The surface this binder covers is a stretch of strands, with neighbouring helices and loops, on a DUF4864 domain-containing protein from Hyphomicrobiales. The binder is a nanobody with three binding loops, CDR1 to CDR3. Every structure and every verdict on binding here comes from computation, not measurement.

Target: MQLIARALIALALLLSCSNGPADAQQKTLAPAAVPAQPSLPVTLEQALYLIRSTLLTLNDANRTGNYTVLRDLAAPDFQARNTAADLGLNFLDLRRRNFDLYGAALLPPQFTEAPSLDPRGMLRLAGYIPTQPQQIKFDLVFQIAAGQWRLFGIAIATPEAAPPQPQAQAAAAKPVAPAQKKSP

Starting nanobody: QVQLVESGGGLVQAGGSLRLSCAASGRTDFIRITAWFRQAPGKEREFVAAVNRDGSTNYADSVKGRFTISRDNAKNTVFLQMNSLKPEDTAVYYCAAGWGYKLTSDEEDYYYWGQGTQVTVSS

Predicted starting complex, target first:
Amino acid sequence: MQLIARALIALALLLSCSNGPADAQQKTLAPAAVPAQPSLPVTLEQALYLIRSTLLTLNDANRTGNYTVLRDLAAPDFQARNTAADLGLNFLDLRRRNFDLYGAALLPPQFTEAPSLDPRGMLRLAGYIPTQPQQIKFDLVFQIAAGQWRLFGIAIATPEAAPPQPQAQAAAAKPVAPAQKKSP
Amino acid sequence: QVQLVESGGGLVQAGGSLRLSCAASGRTDFIRITAWFRQAPGKEREFVAAVNRDGSTNYADSVKGRFTISRDNAKNTVFLQMNSLKPEDTAVYYCAAGWGYKLTSDEEDYYYWGQGTQVTVSS
Repeated sequence: MQLIARALIALALLLSCSNGPADAQQKTLAPAAVPAQPSLPVTLEQALYLIRSTLLTLNDANRTGNYTVLRDLAAPDFQARNTAADLGLNFLDLRRRNFDLYGAALLPPQFTEAPSLDPRGMLRLAGYIPTQPQQIKFDLVFQIAAGQWRLFGIAIATPEAAPPQPQAQAAAAKPVAPAQKKSP
Repeated sequence: QVQLVESGGGLVQAGGSLRLSCAASGRTDFIRITAWFRQAPGKEREFVAAVNRDGSTNYADSVKGRFTISRDNAKNTVFLQMNSLKPEDTAVYYCAAGWGYKLTSDEEDYYYWGQGTQVTVSS
């Protein structure tokens, strides 16, 4: 799997040697060495469908112990790397806790990052479903195969949700991902 | 939102040792497996070693018996102890992290990558 960090490290080493004096003009060149800035590679409606379909398919797999549908809907490379038994082990904690993902059908996902393509052309969707008392935090990767976005990677976590904020229901008009503060 | 930072690289004579560290920060709750890969100039990047959150490990044949990968769960840090270093071990060493439980050598299973640290072994 080719990730952004590999490409960035190689490019950073080369650029630090060659382009010191023209830093203001070279800013556009240095960012251009990263993957092309994506126009949104899918509509927001398609992104919402992919998130909800994936999470609800996982929920049915957790409820039944049968992960073959989740695997078979995924991209060929994901299928080659994961058996249905592997997927059962990956999600065993959710199943043991009877953690229900049905909130993915009922609540709008909140993106923590804009939908984007990675350097391999894979779509990444990251965010959470704001369920209580624990939210459904997700990171999903999709590969285009035969004209369809098919699952390539999936991670789920269930952190404690912040308490509901009555004042913020309308005042926050838009969901705002928490700013990533640089220092703890 | 996961940041991996490698440290501990440097110059060492053949037969010497180095210990690399990979510190993970951010959304580390997704990380199940962590690995080291390396890339020598002009060569393809290759797998070195991996460790699962449960402590199980996998090593490339070329480093078995000389390198040890380990994990400090309290600090979200993974180490690579490299002993009996050879000039052939000269490379940039990359830390990578993934979501699955399997200790794979396939780069496609690692979604987060560090920027790398240079290791140079002189003869």

Numbering runs sequentially along each chain, with no antibody scheme. Each variant makes replacements in the incumbent, the best nanobody so far, and is compared with it.

## Variant 1

Problem: Evaluate how I33S with E108L affects the starting binder.

Solution: It probably outperforms the start and becomes the incumbent. The start has no reliable pose, so its contacts are unknown. Now L108 in CDR3 lies against target F152, a natural hydrophobic pairing, while S33 in CDR1 makes no lasting contact. Neither replacement can be credited separately.

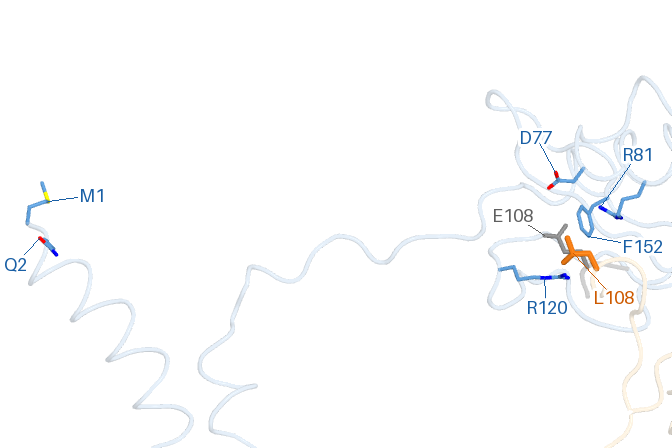
E108L near target R81, R120 and F152, with the old side chain gray, the new one orange and target residues blue. Each close-up shows one of several predicted models, with close polar atoms joined by dashes; a bond that most other predictions lack is treated as absent in the text.

## Variant 2

Problem: Should R32K bind the target worse than the incumbent?

Solution: No, it is predicted to bind better, and it is kept. In CDR1, arginine grazes target I156, while lysine, also positive, grazes both I156 and N90. Such faint contacts do not explain the gain.

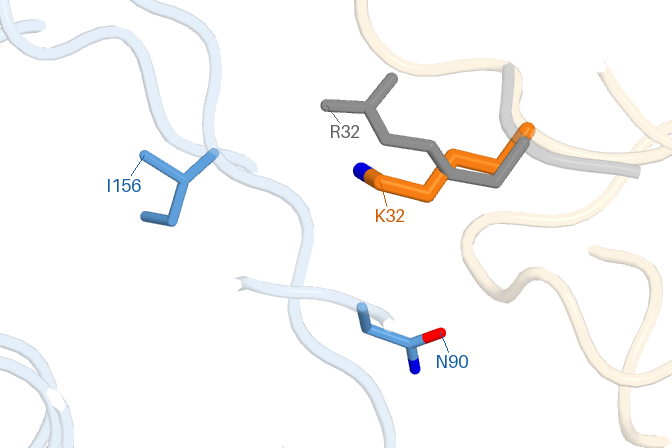
R32K beside target N90 and I156.

## Variant 3

Problem: Is W99D a gain, a loss or a wash?

Solution: A large predicted loss. W99 in CDR3 spreads over target D139, V141, G153, I154 and A155, whereas the aspartate variant has no trustworthy pose. A small acid presumably cannot cover this mostly nonpolar patch and may repel D139.

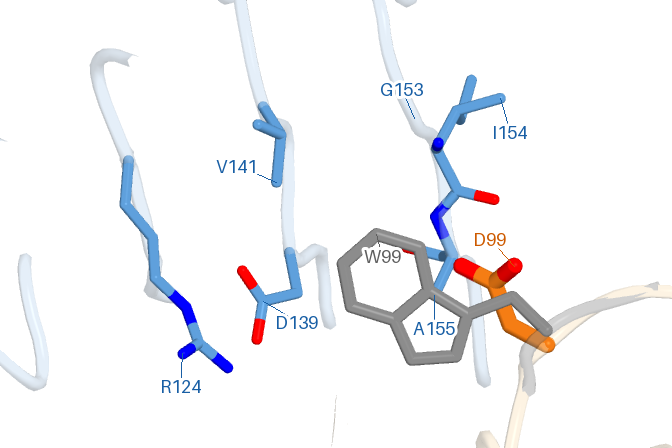
W99D overlaid on the incumbent's pose, near target D139, V141 and G153 to A155.

## Variant 4

Problem: Would Y111F tighten or loosen the grip on the target?

Solution: Tighten it, by prediction, so F111 is carried forward. This CDR3 tyrosine rests on target V141, and phenylalanine reaches F152 and G153 as well. Shedding the hydroxyl probably lets the ring settle into nonpolar surroundings.

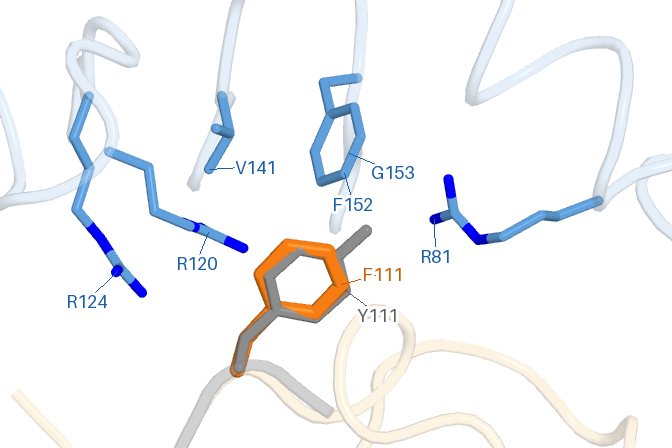
Y111F with target V141, F152 and G153.

## Variant 5

Problem: What is the expected affinity change for Y101V?

Solution: None to speak of is predicted, and Y101 stays. In CDR3, tyrosine lies against target L89 and N90. Valine packs only against L89 but keeps the backbone hydrogen bond to N90, which suggests the ring is dispensable.

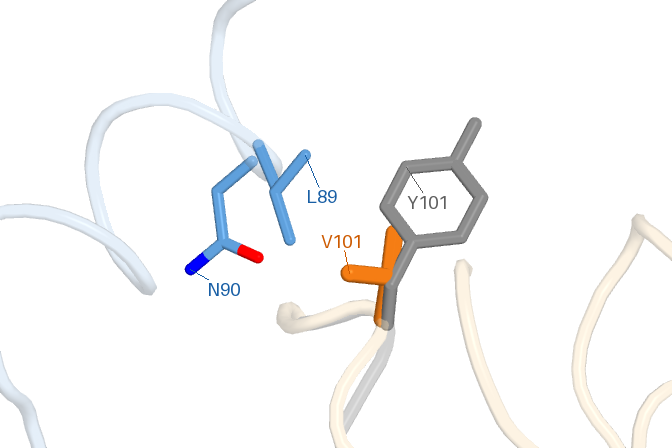
Y101V beside target L89 and N90.

## Variant 6

Problem: Evaluate Y112I against the incumbent.

Solution: It probably underperforms by a wide margin. Y112 in CDR3 hydrogen-bonds to target D139, and with isoleucine the pose becomes uncertain. Isoleucine has neither a ring nor a side-chain donor, so the missing bond is a plausible cause.

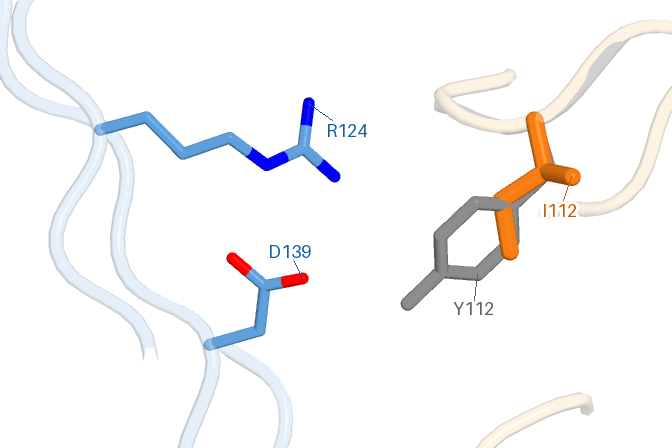
Y112I overlaid on the incumbent's pose, near target R124 and D139.

## Variant 7

Problem: Should R27W, D54G and G100S together bind worse than the incumbent?

Solution: No, binding is predicted to improve, and all three are kept. R27 in CDR1 puts a positive charge beside target K137; tryptophan keeps that contact, probably relieves the repulsion, and reaches P159. Position 54 in CDR2 has no stable contact either way, and position 100 in CDR3 still only brushes target N90. Binder K102 trades its salt bridge with target D86 for packing, and binder D29 leaves target A157. The individual contributions are unresolved.

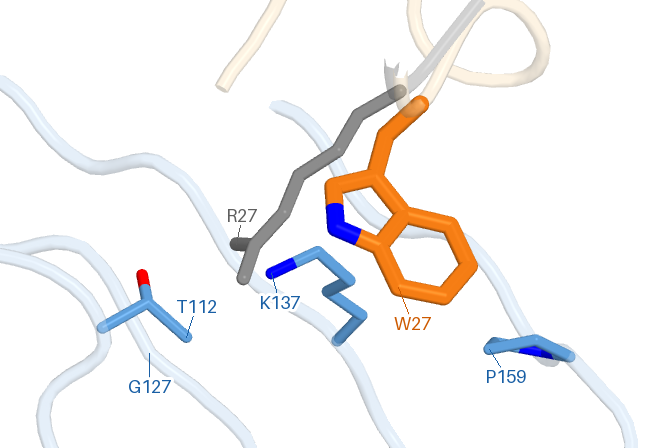
R27W near target K137 and P159.

## Variant 8

Problem: Are F30S, S100Y and Y112W together a gain, a loss or a wash?

Solution: A heavy predicted loss, with no dependable pose. In the incumbent, F30 in CDR1 covers target K137 to D139 and A155 to A157, S100 skims N90, and Y112 bonds to D139. Serine is probably too small to replace the ring, but the bulkier residues at 100 and 112 could also be responsible.

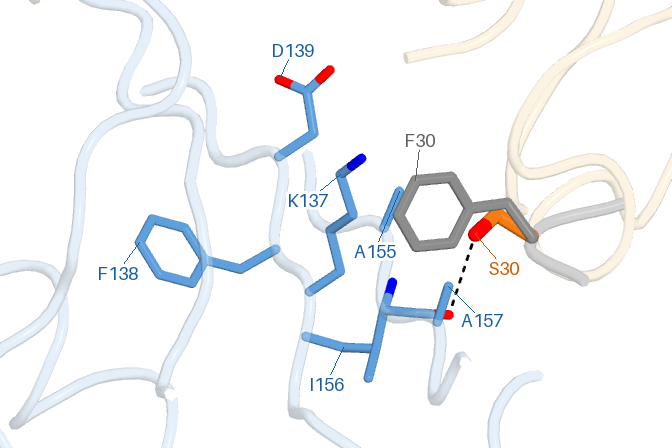
F30S with target K137 to D139 and A155 to A157.

## Variant 9

Problem: Would W27E tighten or loosen the grip?

Solution: It is expected to tighten it, and becomes the incumbent. Tryptophan lies against target K137 and P159; glutamate lies against K137 and A157 and forms a salt bridge with K137. Opposite charges likely help here. Binder Q1, in the framework, also gains packing against target A126 and a hydrogen bond to the F138 backbone, while binder D109 stops packing against target R81.

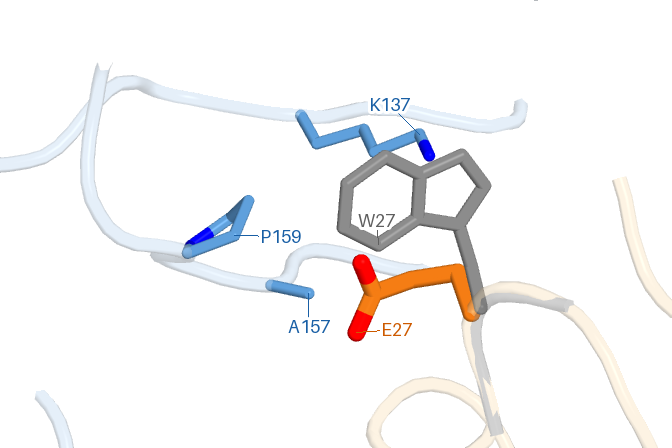
W27E near target K137, A157 and P159.

## Variant 10

Problem: What is the expected affinity change for Y112P?

Solution: A steep predicted decrease. Tyrosine's hydrogen bond to target D139 gives way to an unresolved pose. Like isoleucine, proline cannot donate that bond, and it may also distort the loop.

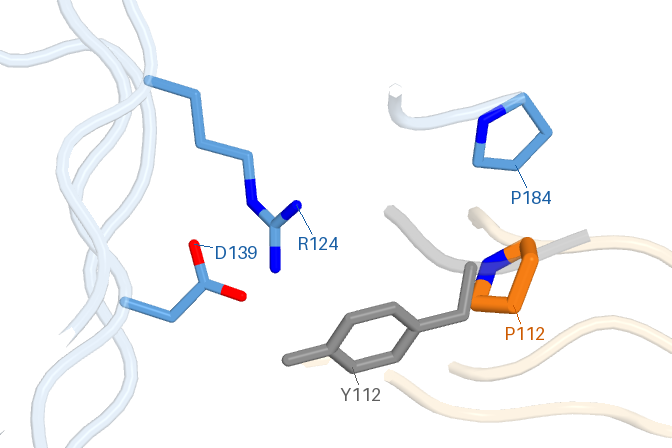
Y112P near target R124 and D139.

## Variant 11

Problem: Evaluate F111N against the incumbent.

Solution: It probably falls far short. Phenylalanine sits against target V141, F152 and G153, but asparagine holds no lasting contact. The pose moves, and binder Q1 loses its contacts with target E113, A126 and F138. A small polar side chain apparently suits this hydrophobic patch poorly.

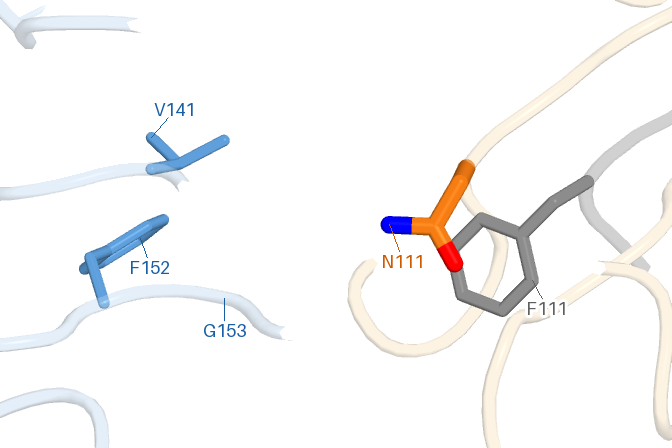
F111N with target V141, F152 and G153.

## Variant 12

Problem: Should S100V bind worse than the incumbent?

Solution: Yes, much worse by prediction. Valine presses against target N90, which serine only brushes. Binder K102 regains its salt bridge with target D86, and binder D109 packs against R81 again. Binder Q1, however, loses target A126 and F138 and bonds differently to E113. The contacts give no clear explanation, though a branched side chain may crowd the loop.

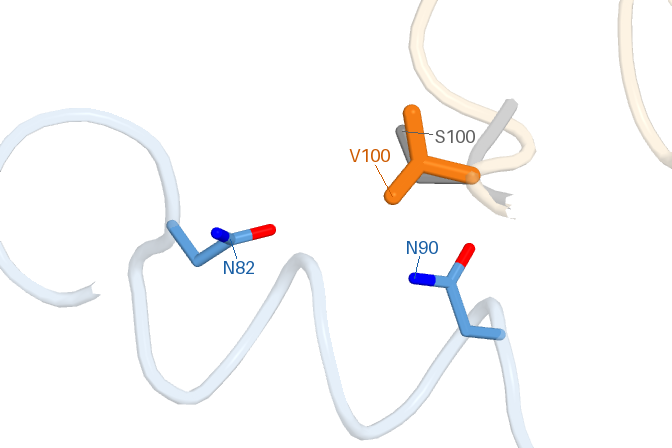
S100V near target N82 and N90.

## Variant 13

Problem: Is F30A a gain, a loss or a wash?

Solution: A large predicted loss. Phenylalanine covers target K137 to D139 and A155 to A157, while alanine merely skims the latter stretch. Binder Q1 also loses contacts with target E113 and A126. As a lone replacement, this suggests the ring is an anchor across both strands.

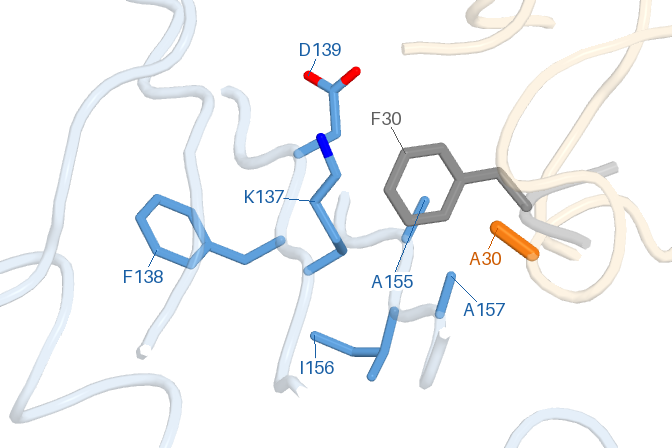
F30A with target K137 to D139 and A155 to A157.

## Variant 14

Problem: Would E27L, F30Y and D106Y together tighten or loosen the grip?

Solution: Loosen it, the prediction says. L27 still touches target K137 but gives up the salt bridge and A157. In CDR3, Y106 packs against target R81 in place of aspartate's salt bridge. Y30 keeps phenylalanine's contacts and adds a hydrogen bond to the target F138 backbone, while binder Q1 loses its own bond there. The lost charge pairs may outweigh the gains, which include binder S100 bonding to target N90, but no replacement is isolated.

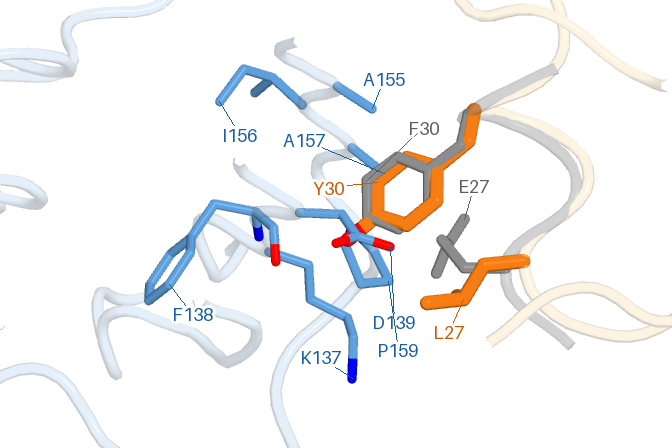
F30Y and E27L near target K137, F138 and A157.

## Variant 15

Problem: What is the expected affinity change for Y101F with L108D?

Solution: Essentially none is predicted, so the incumbent stays. F101 retains tyrosine's contacts with target L89 and N90, including the backbone bond. L108 lies against target R81, R120 and F152; aspartate keeps F152 and forms a salt bridge with R120. Charge pairing may compensate for lost packing, so position 108 apparently need not be hydrophobic.

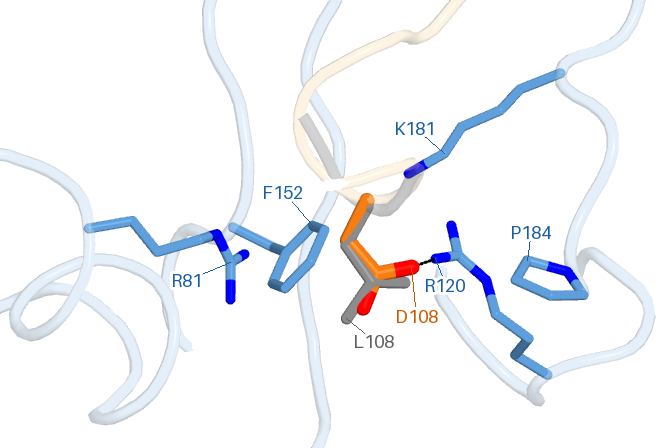
L108D with target R81, R120 and F152.

## Variant 16

Problem: Evaluate Y101K with Y112L against the incumbent.

Solution: It probably performs far worse. The binder repositions: K101 loses tyrosine's hold on target L89 and N90, and L112 rests on target R124 instead of bonding to D139. Binder K102 also lets go of target R81 and D86. Earlier results make Y112L a likely cause, although lysine may contribute.

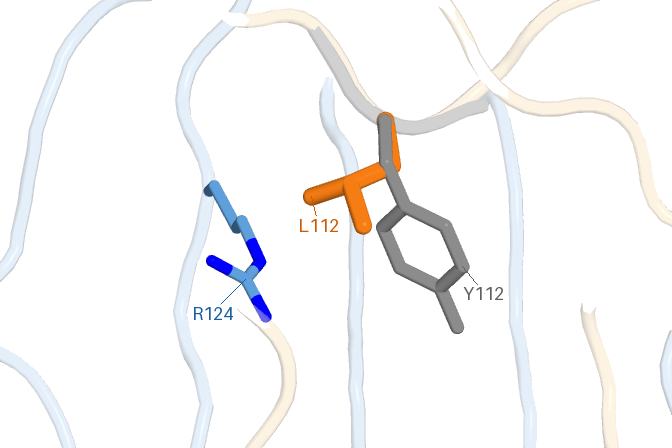
Y112L near target R124, with the old binder overlaid on the new pose.

## Variant 17

Problem: Should F30M, K32Q and F111Y together bind worse than the incumbent?

Solution: Yes, the predicted drop is large. M30 keeps phenylalanine's contacts except target D139, and Q32 loses lysine's faint touch on N90. Y111 only grazes target R120 and V141, giving up F152 and G153. That agrees with the earlier preference for F111, but the blame cannot be apportioned.

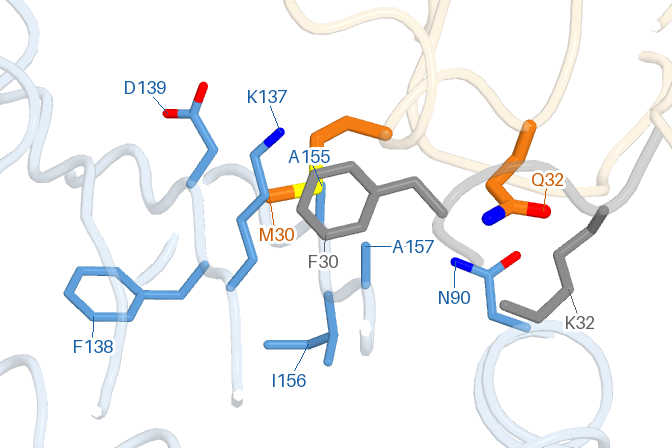
F30M and K32Q near target N90, D139 and I156.

## Variant 18

Problem: Is F111L with Y112S a gain, a loss or a wash?

Solution: A severe predicted loss, with a displaced pose. L111 keeps target F152 but loses V141 and G153. S112 makes no stable contact, probably because its hydroxyl cannot reach target D139 as tyrosine's does. Binder E27 also ends up near the like-charged D139. Either replacement could drive the decline.

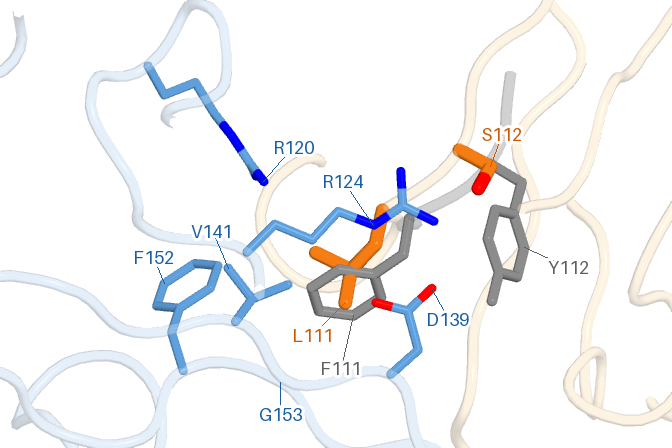
F111L and Y112S near target D139, V141 and F152.

## What the target wants

The best design is variant 9, carrying R27E, R32K, I33S, D54G, G100S, E108L and Y111F. It has a confidently modelled interface and is predicted to bind far better than the start.

Final nanobody: QVQLVESGGGLVQAGGSLRLSCAASGETDFIKSTAWFRQAPGKEREFVAAVNRGGSTNYADSVKGRFTISRDNAKNTVFLQMNSLKPEDTAVYYCAAGWSYKLTSDELDYFYWGQGTQVTVSS

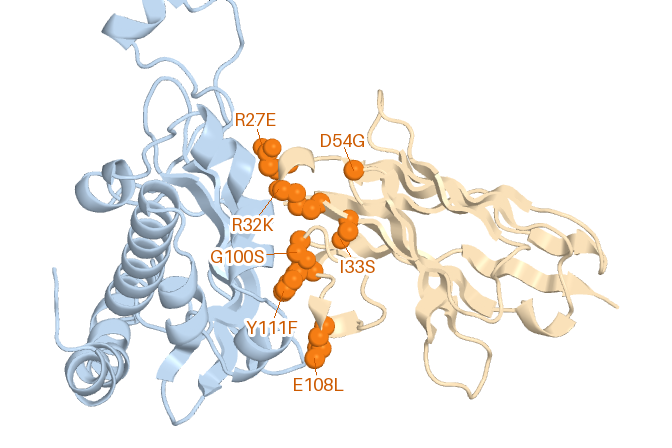
The final complex, with the target pale blue, the binder pale orange and side chains that differ from the start as orange spheres.

The predictions favor aromatic side chains over the target's strands: binder F30 across K137 to D139 and A155 to A157, W99 over V141 and G153 to A155, and F111 against V141, F152 and G153. They also favor binder Y112, whose long ring delivers a hydroxyl to target D139; every variant replacing it fares far worse.

Around this core, acids suit the target's positive charges. Binder E27 pairs with K137, and D106 and D109 with R81, although neither aspartate is tested alone. Binder Q1 and K102 add hydrogen bonds to the target's backbone. Position 101 tolerates valine and apparently phenylalanine, both preserving its backbone bond to target N90, and position 108 seems to accept leucine or aspartate. The predictions also prefer lysine to arginine at 32, for unclear reasons.

They argue against small or polar substitutes at binder positions 30, 99 and 111, giving up tyrosine at 112, valine in place of serine at 100, and probably a positive charge facing target K137.